Student: The target is a cysteine-rich CPCC domain-containing protein from Clostridium.

Target sequence: MVSKYKERFKCPCCGYPTLDDQGLYDICLICNWEDDGQNDSNADRVLGGPNGKYSLTQARSNFKQFFIMYSPEEDKRITSEDTLEEINTKKELCKVYDKLMITNNESETENVDTEIGNLEEKLYEITREKIKEYEKKIINANSLL

Starting minibinder: MSEVKPESKEFEYKGIYYFLRAIIDAKTGKVKKAVIDYGLDPENLIRVYKVAPENVSIEEVIELIKEGKIVFKPFQ

Backbone model:
């Protein structure tokens, strides 16, 4: 039995198995890179699409430094400001992804899959709360206009 | 996997800015998946990930967004 997480595509920015497709706009839950088909051959270029002003090279550098594709000082998007809890959860998830890649035992694989699922659900819940808070700001701004 | 065509749309509706990216089935012209950024500041949008309804056009997705009928998910 092969873990469903081993069948994912790796994010070109962070290298973790977070994408269901390749080059089809999947968003990496670790680093928030949107996979627009950029790869090593054009990594230095800023293409101006969903990843905005970031080249893949810059996004990789930001990930090494901030654990996200963005520069937090230059990018005010809600998803670019991970909390300490989020950063620690992402680091733990990355370790479990690494553990998955060396796991060959069926029982151990089931345990690792469960751990990945729990950590991914935790990140999902944190992001959902951020979106809920942002939508309150939209409502308040519209009522003051 | 059938052939696909990426499309994107930028629009504003009632003071909210949207940047919609969609993967279109090349044979049917229908959306297979869509991703959107939105917010009050076009230079600083919140990014979400969502599963678009199948068998709709990108124009139909835009109308569903305007009607408040699309549920946003933070990732998939």
């Amino acid at each position: 039995m092969v873990s469903k997480y081993k069948e994912r595509f790796k994010c070109p920015c962070c290298g973790y198995p977070t994408l269901d497709d390749q080059g089809l706009y999947d968003i990496c839950l670790i680093c928030n890179w949107e996979d627009d088909g950029q790869n090593d051959s054009n990594a230095d270029r800023v293409l101006g699409g969903p990843n905005g002003k970031y080249s893949l090279t810059q996004a990789r550098s930001n990930f090494k430094q901030f654990f996200i594709m963005y520069s937090p000082e230059e990018d005010k998007r809600i998803t670019s400001e991970d909390t300490l809890e989020e950063i620690n959860t992402k680091k733990e998830l990355c370790k479990v992804y690494d553990k998955l890649m060396i796991t060959n035992n069926e029982s151990e694989t089931e345990n690792v899959d469960t751990e990945i699922g729990n950590l991914e659900e935790k990140l999902y819940e944190i992001t959902r709360e951020k979106i809920k808070e942002y939508e309150k700001k939209i409502i308040n701004a519209n009522s003051l206009l | 996997m059938s052939e696909v065509k990426p499309e994107s749309k930028e629009f504003e509706y009632k003071g909210i800015y949207y940047f919609l990216r969609a993967i279109i089935d090349a044979k049917t012209g229908k959306v297979k998946k869509a991703v959107i950024d939105y917010g009050l500041d076009p230079e600083n949008l919140i990014r979400v990930y969502k599963v678009a309804p199948e068998n709709v056009s990108i124009e139909e997705v835009i109308e569903l967004i305007k009607e408040g009928k699309i549920v946003f998910k933070p990732f998939q």

All structures and binding effects here are computed, not measured.

The first variant makes the binder replacements P6->K, D37->Q, R47->A and Q76->N. On the target, P6 rests against Y25, D37 and Q76 make only glancing contact, and R47 binds N32, E34, P50 and Y70 while lying near R77. How does it rank against the start?

Tutor: Above it in predicted binding, so it becomes the template, our running best. K6 hydrogen-bonds to the target backbone at G23 and D36, Q37 at P50 and N76 at T18. These bonds, and removing a positive charge near target R77, may outweigh the lost arginine contacts.

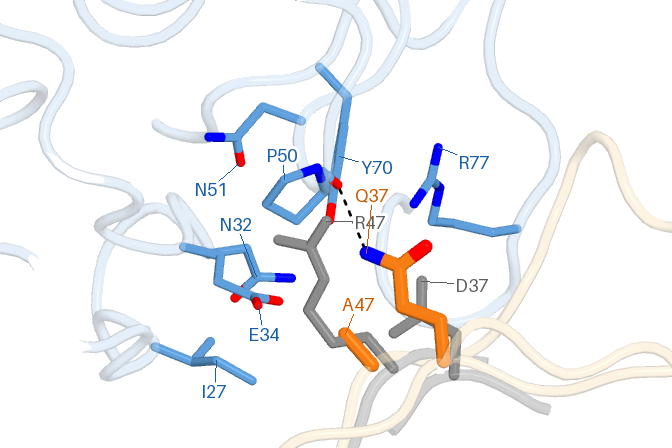
R47->A and D37->Q near target E34, P50 and R77, with old side chains gray, new ones orange and target residues blue. Throughout, dashed lines are the polar contacts of just the one model drawn; only those that persist from model to model count as bonds in the text.

Student: Binder I23 touches target L24 and Y25, L40 touches Y134 and I138, and A26 has no lasting contact. Do I23->V, A26->V and L40->I damage binding?

Tutor: They don't; predicted binding improves, and this is the new template. The contacts stay the same, leaving the gain unexplained.

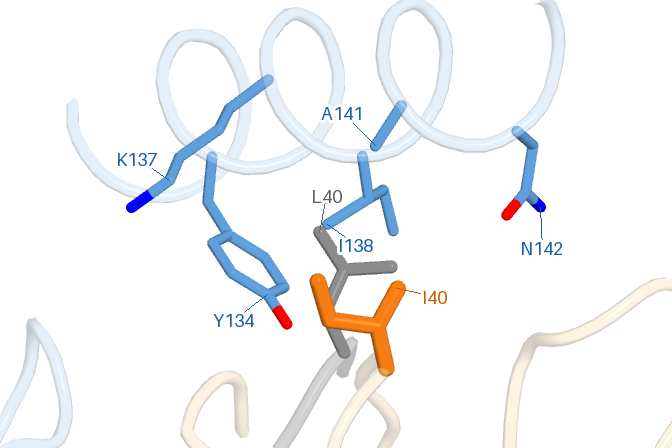
L40->I beside target Y134 and I138.

Student: Are K6->N, A22->Y, L45->D and P74->Y likely to be harmful? K6 holds the target backbone, P74 lies against target Y124, T127 and R128, and A22 and L45 only graze the surface.

Tutor: Yes, the prediction is weaker, so the template stays. N6 keeps the bond to target G23 but loses D36, perhaps being too short. Y74 trades target R128 for I131, which may also matter.

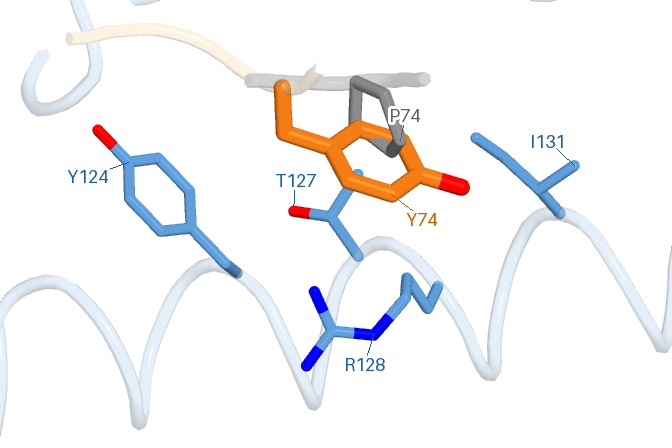
P74->Y among target Y124, T127, R128 and I131.

Student: Are K14->E, L45->S, I46->L and Y49->F likely to strengthen binding? K14's backbone bonds to target N142, L45 brushes R77, I46 meets R77, I78 and Y134, and Y49 meets I131.

Tutor: No, they are predicted to be neutral, and are dropped. F49 loses steady contact, but E14 keeps the backbone bond and L46 still covers target I78 and Y134, which may be enough.

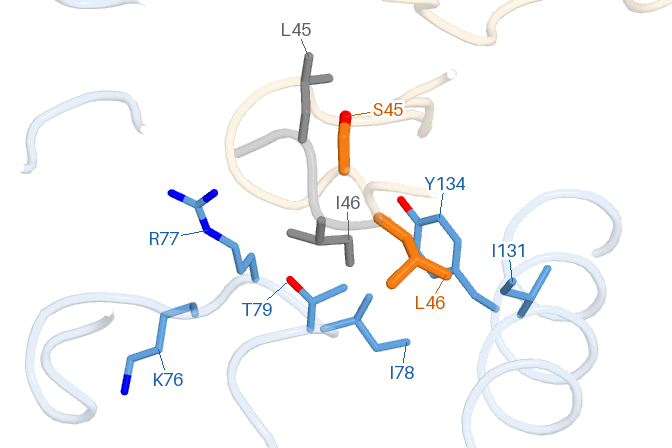
I46->L and L45->S near target R77, I78 and Y134.

Student: How would you classify L45->Q, I46->V and E59->D? L45 and I46 sit as before, and E59 has no stable target contact.

Tutor: Predicted binding is essentially unchanged, as is the template. V46 retains only target Y134, suggesting that this position tolerates a smaller hydrophobic group.

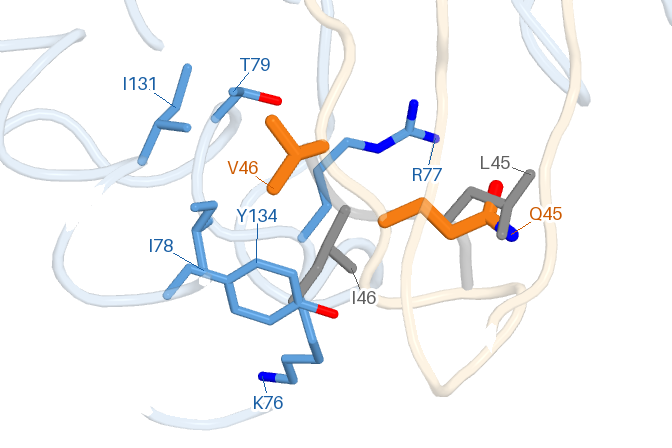
I46->V and L45->Q near target I78 and Y134.

Student: Where do K6->A, I46->L and A47->R rank? K6 bonds to target G23 and D36, I46 touches R77, I78 and Y134, and A47 has no steady partner.

Tutor: Far below the template in predicted binding, so they are discarded. R47 regains target N32, E34 and Y70, but A6 cannot make lysine's hydrogen bonds. Leucine at 46 was tolerated earlier, so suspicion falls on the other replacements.

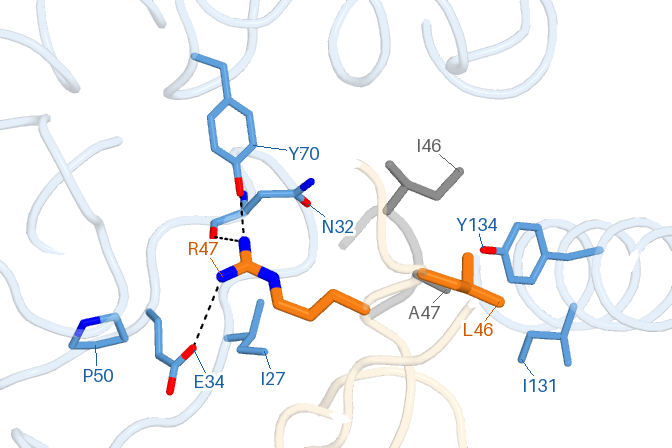
I46->L and A47->R with target E34, Y70, I131 and Y134.

Student: Do F19->Y, R21->F, Y38->M and G39->Y damage binding? F19 touches target G49, R21 lies on Y25 and P50 and pairs with E34, Y38 hydrogen-bonds to E135, and G39 skims Y134.

Tutor: They do; predicted binding suffers greatly, and we keep the template. F21 lies against target Y25, G49 and P50 without the salt bridge, M38 loses E135, and neither new tyrosine finds a steady partner. Giving up both polar anchors may be the cost.

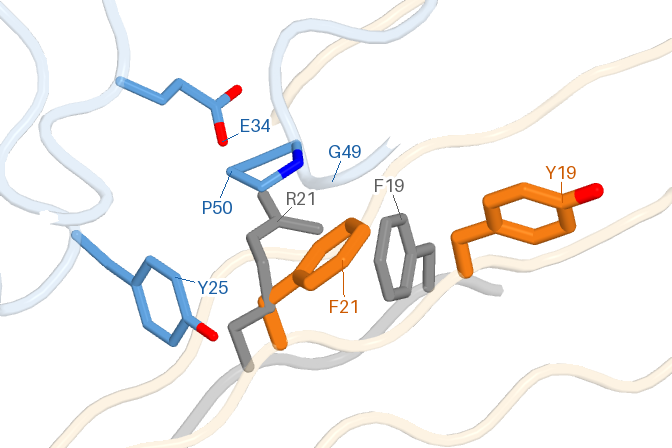
R21->F and F19->Y near target Y25, E34, G49 and P50.

Student: Are K14->N, F19->N and I46->V likely to hurt? The old residues contact target N142, G49 and the I78 patch, respectively.

Tutor: No, they are neutral in the prediction and aren't kept. N14 loses the backbone bond, N19 loses target G49, and V46 touches only Y134, so the lost contacts seem dispensable.

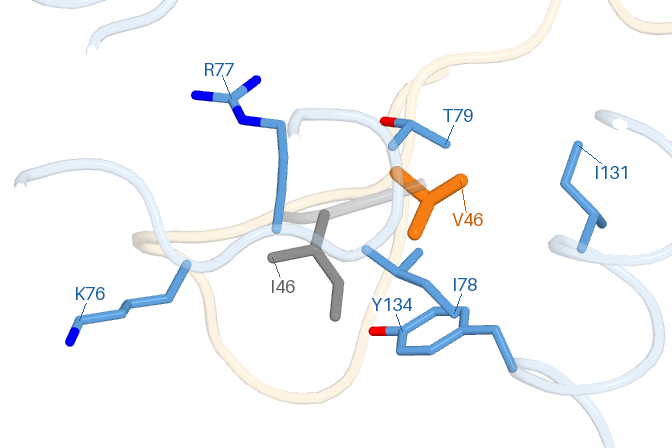
I46->V near target I78 and Y134.

Student: Might I40->W, L45->E, V48->I and Y49->R strengthen binding? I40 engages target Y134 and I138, L45 grazes R77, V48 touches I27, and Y49 touches I131.

Tutor: No, they are predicted to weaken it, so the template stands. W40 loses its backbone bond and packing, perhaps through bulk. I48 meets target I131 and Y134, while R49 takes R47's former site by E34, where nearby R77 may repel it.

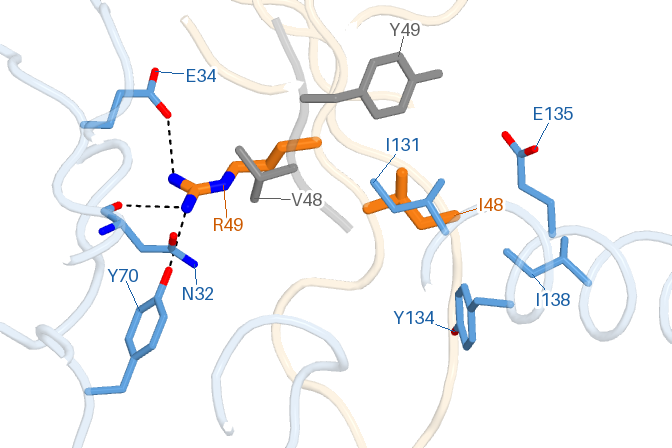
Y49->R and V48->I with target E34, Y70, I131 and Y134.

Student: How do you classify K14->P, R21->L, V35->L and Q37->M? K14 bonds to target N142, R21 pairs with E34, V35 touches Y25, I27 and E34, and Q37 bonds to P50's backbone.

Tutor: Predicted binding is greatly decreased, and none is retained. The salt bridge and the hydrogen bonds go, and L35 also leaves target E34. Nonpolar side chains probably leave that carboxylate poorly partnered.

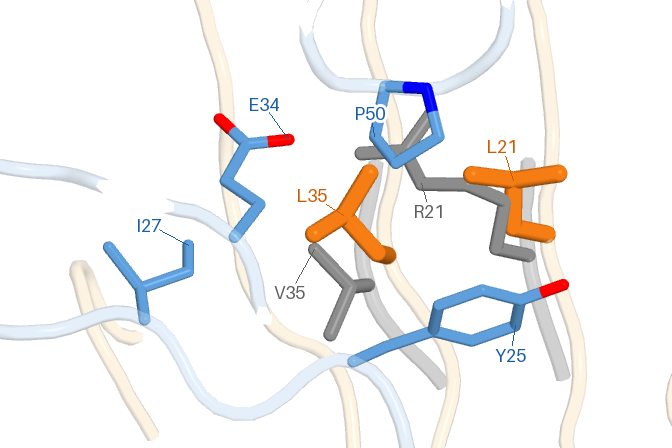
V35->L and R21->L around target Y25, I27, E34 and P50.

Student: How do Y13->H, R21->Y, V35->T and L45->Q rank? R21 and V35 both touch target Y25 and E34, L45 skims R77, and Y13 has no lasting contact.

Tutor: Above the template in predicted binding, so they are carried forward. Y21 covers target Y25, G49 and P50, while T35 hydrogen-bonds to E34. The salt bridge is thus replaceable, perhaps because threonine supplies the polar partner missing from the F21 and L21 variants.

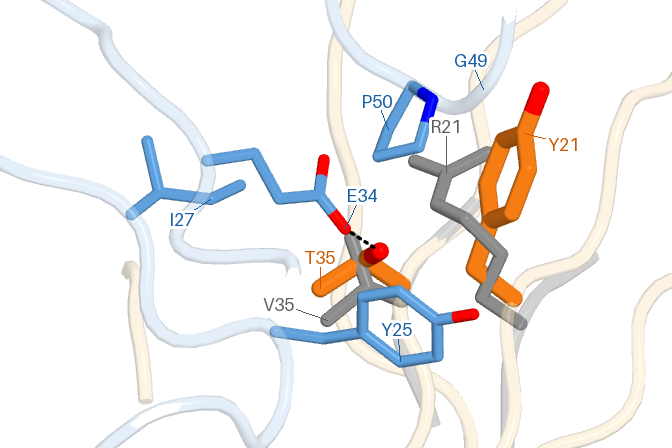
R21->Y and V35->T around target Y25, E34, G49 and P50.

Student: Do A47->T, K50->A and E54->K damage binding? A47 now touches target Y134; the others have no steady contact.

Tutor: They don't; predicted binding improves, giving a new template. T47 rests on target I27, Y21 gains a hydrogen bond to G49's backbone, and K33 gains one to L24's. The strands may seat better, though no replacement is isolated.

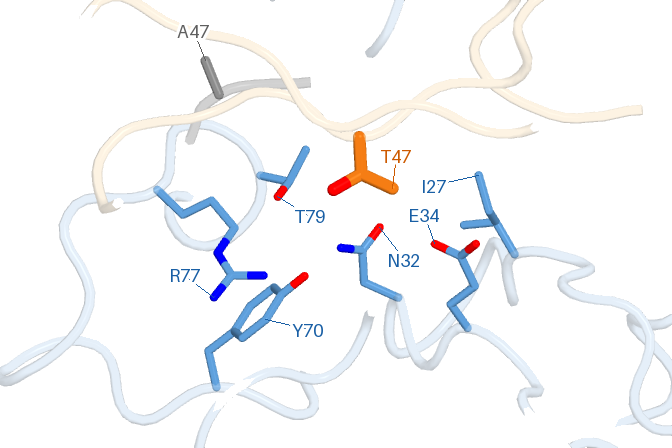
A47->T near target I27, E34 and T79, with the old binder laid onto the new pose.

Student: Are K6->Y, K33->L, T35->D and K73->Y likely to be harmful? K6 bonds to target G23 and D36, K33 forms salt bridges with D21 and D26, T35 bonds to E34, and K73 brushes Y124.

Tutor: Yes, predicted binding is far worse, and the template stays. No reliable pose emerges, so the new contacts are unknown. Removing lysines and placing a carboxylate near target E34 plausibly mismatches this acidic surface.

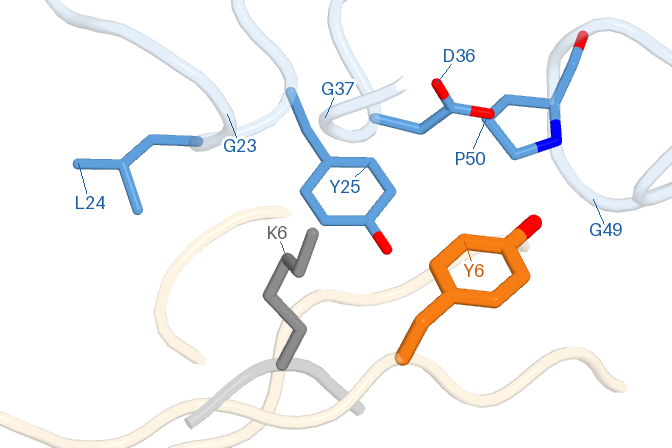
K6->Y near target G23, Y25 and D36.

Student: Could K6->S, I16->E and A22->V strengthen binding? K6 has its usual backbone partners, I16 lies on target I138, and A22 grazes Y25.

Tutor: No, they are predicted to weaken it sharply, and are set aside. S6 keeps only its packing on target Y25, and E16 scarcely reaches I138. Both lost hydrogen bonds and a charge facing a hydrophobic patch could contribute.

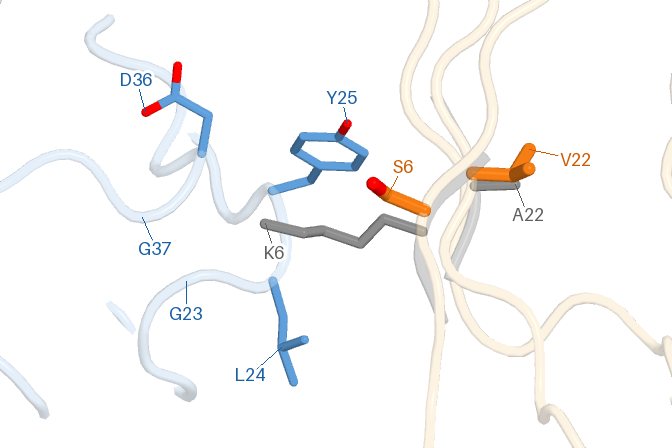
K6->S and A22->V near target G23, Y25 and D36.

Student: How would you classify I46->V and F72->K? I46 contacts target I78, I131 and Y134, while F72 has no steady partner.

Tutor: Predicted binding is increased, and both enter the template. K72 forms a salt bridge with target E135, V46 adds T79, T47's backbone bonds to T79, and Q37 bonds to R77. Earlier V46 variants were neutral, which points toward K72, but they used a different template.

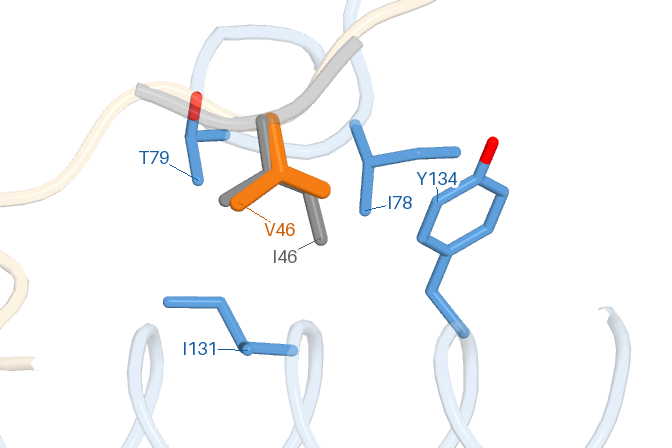
I46->V among target I78, T79, I131 and Y134.

Student: Where do E43->N, V46->L and K73->D rank? E43 brushes target K76 and R77, V46 occupies the patch around I78, and K73 lies on Y124.

Tutor: Level with the template in predicted binding, so it stays. L46 keeps valine's partners and D73 pairs with target R128, but the backbone bond between Q45 and target I78 disappears. Gains and losses may cancel.

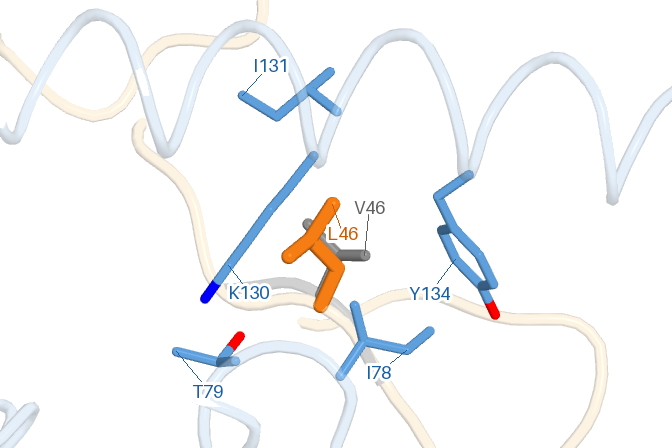
V46->L among target I78, T79, I131 and Y134.

Student: Do K6->M, I16->Y, V46->N and K73->I damage binding? The old residues contact target G23 and D36, I138, the I78 patch, and Y124, respectively.

Tutor: They do; predicted binding suffers, and they are dropped. Y16 and I73 still pack, but M6 makes no hydrogen bonds and N46 retains only target I78. Position 6 seems to need lysine's amine as well as its length, and 46 a nonpolar group.

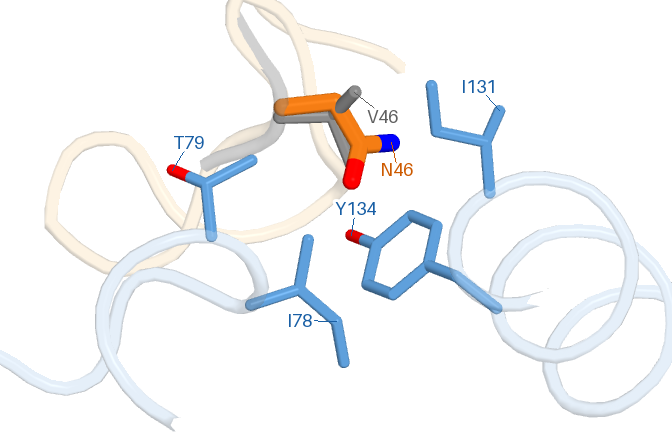
V46->N near target I78, T79, I131 and Y134.

Student: Which design is best overall?

Tutor: The template that gained I46->V and F72->K. Its modelled interface is confident, and its predicted binding is far better than the start's.

Final sequence: MSEVKKESKEFEHKGIYYFLYAVIDVKTGKVKKATIQYGIDPENQVTVYAVAPKNVSIEEVIELIKEGKIVKKPFN

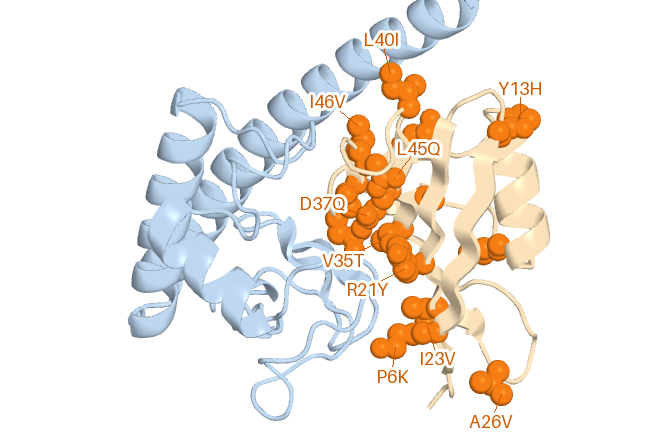
The final complex, with the target pale blue, the binder pale orange and side chains that differ from the start as orange spheres.

Student: What does this target want from a binder?

Tutor: The predictions favor lysine at binder position 6, bonding to the target backbone at G23 and D36; every variant replacing it ranks lower, though always alongside other replacements. They also favor partners for the target's acidic residues: K33 for D21 and D26, T35 for E34, and Y38 and K72 for E135. Binder Y21 and Q37 combine packing with hydrogen bonds at target G49 and P50.

Elsewhere they favor hydrophobic packing: binder I16 and I40 on target I138, valine or a similar aliphatic residue at 46 between target I78, I131 and Y134, and binder P74 and F75 around target Y124. Position 47 suits a small, uncharged side chain.

With the same caution about grouped replacements, they disfavor arginine at binder 47 or 49, tryptophan at 40, glutamate at 16, asparagine at 46, and leaving target E34 without a polar partner.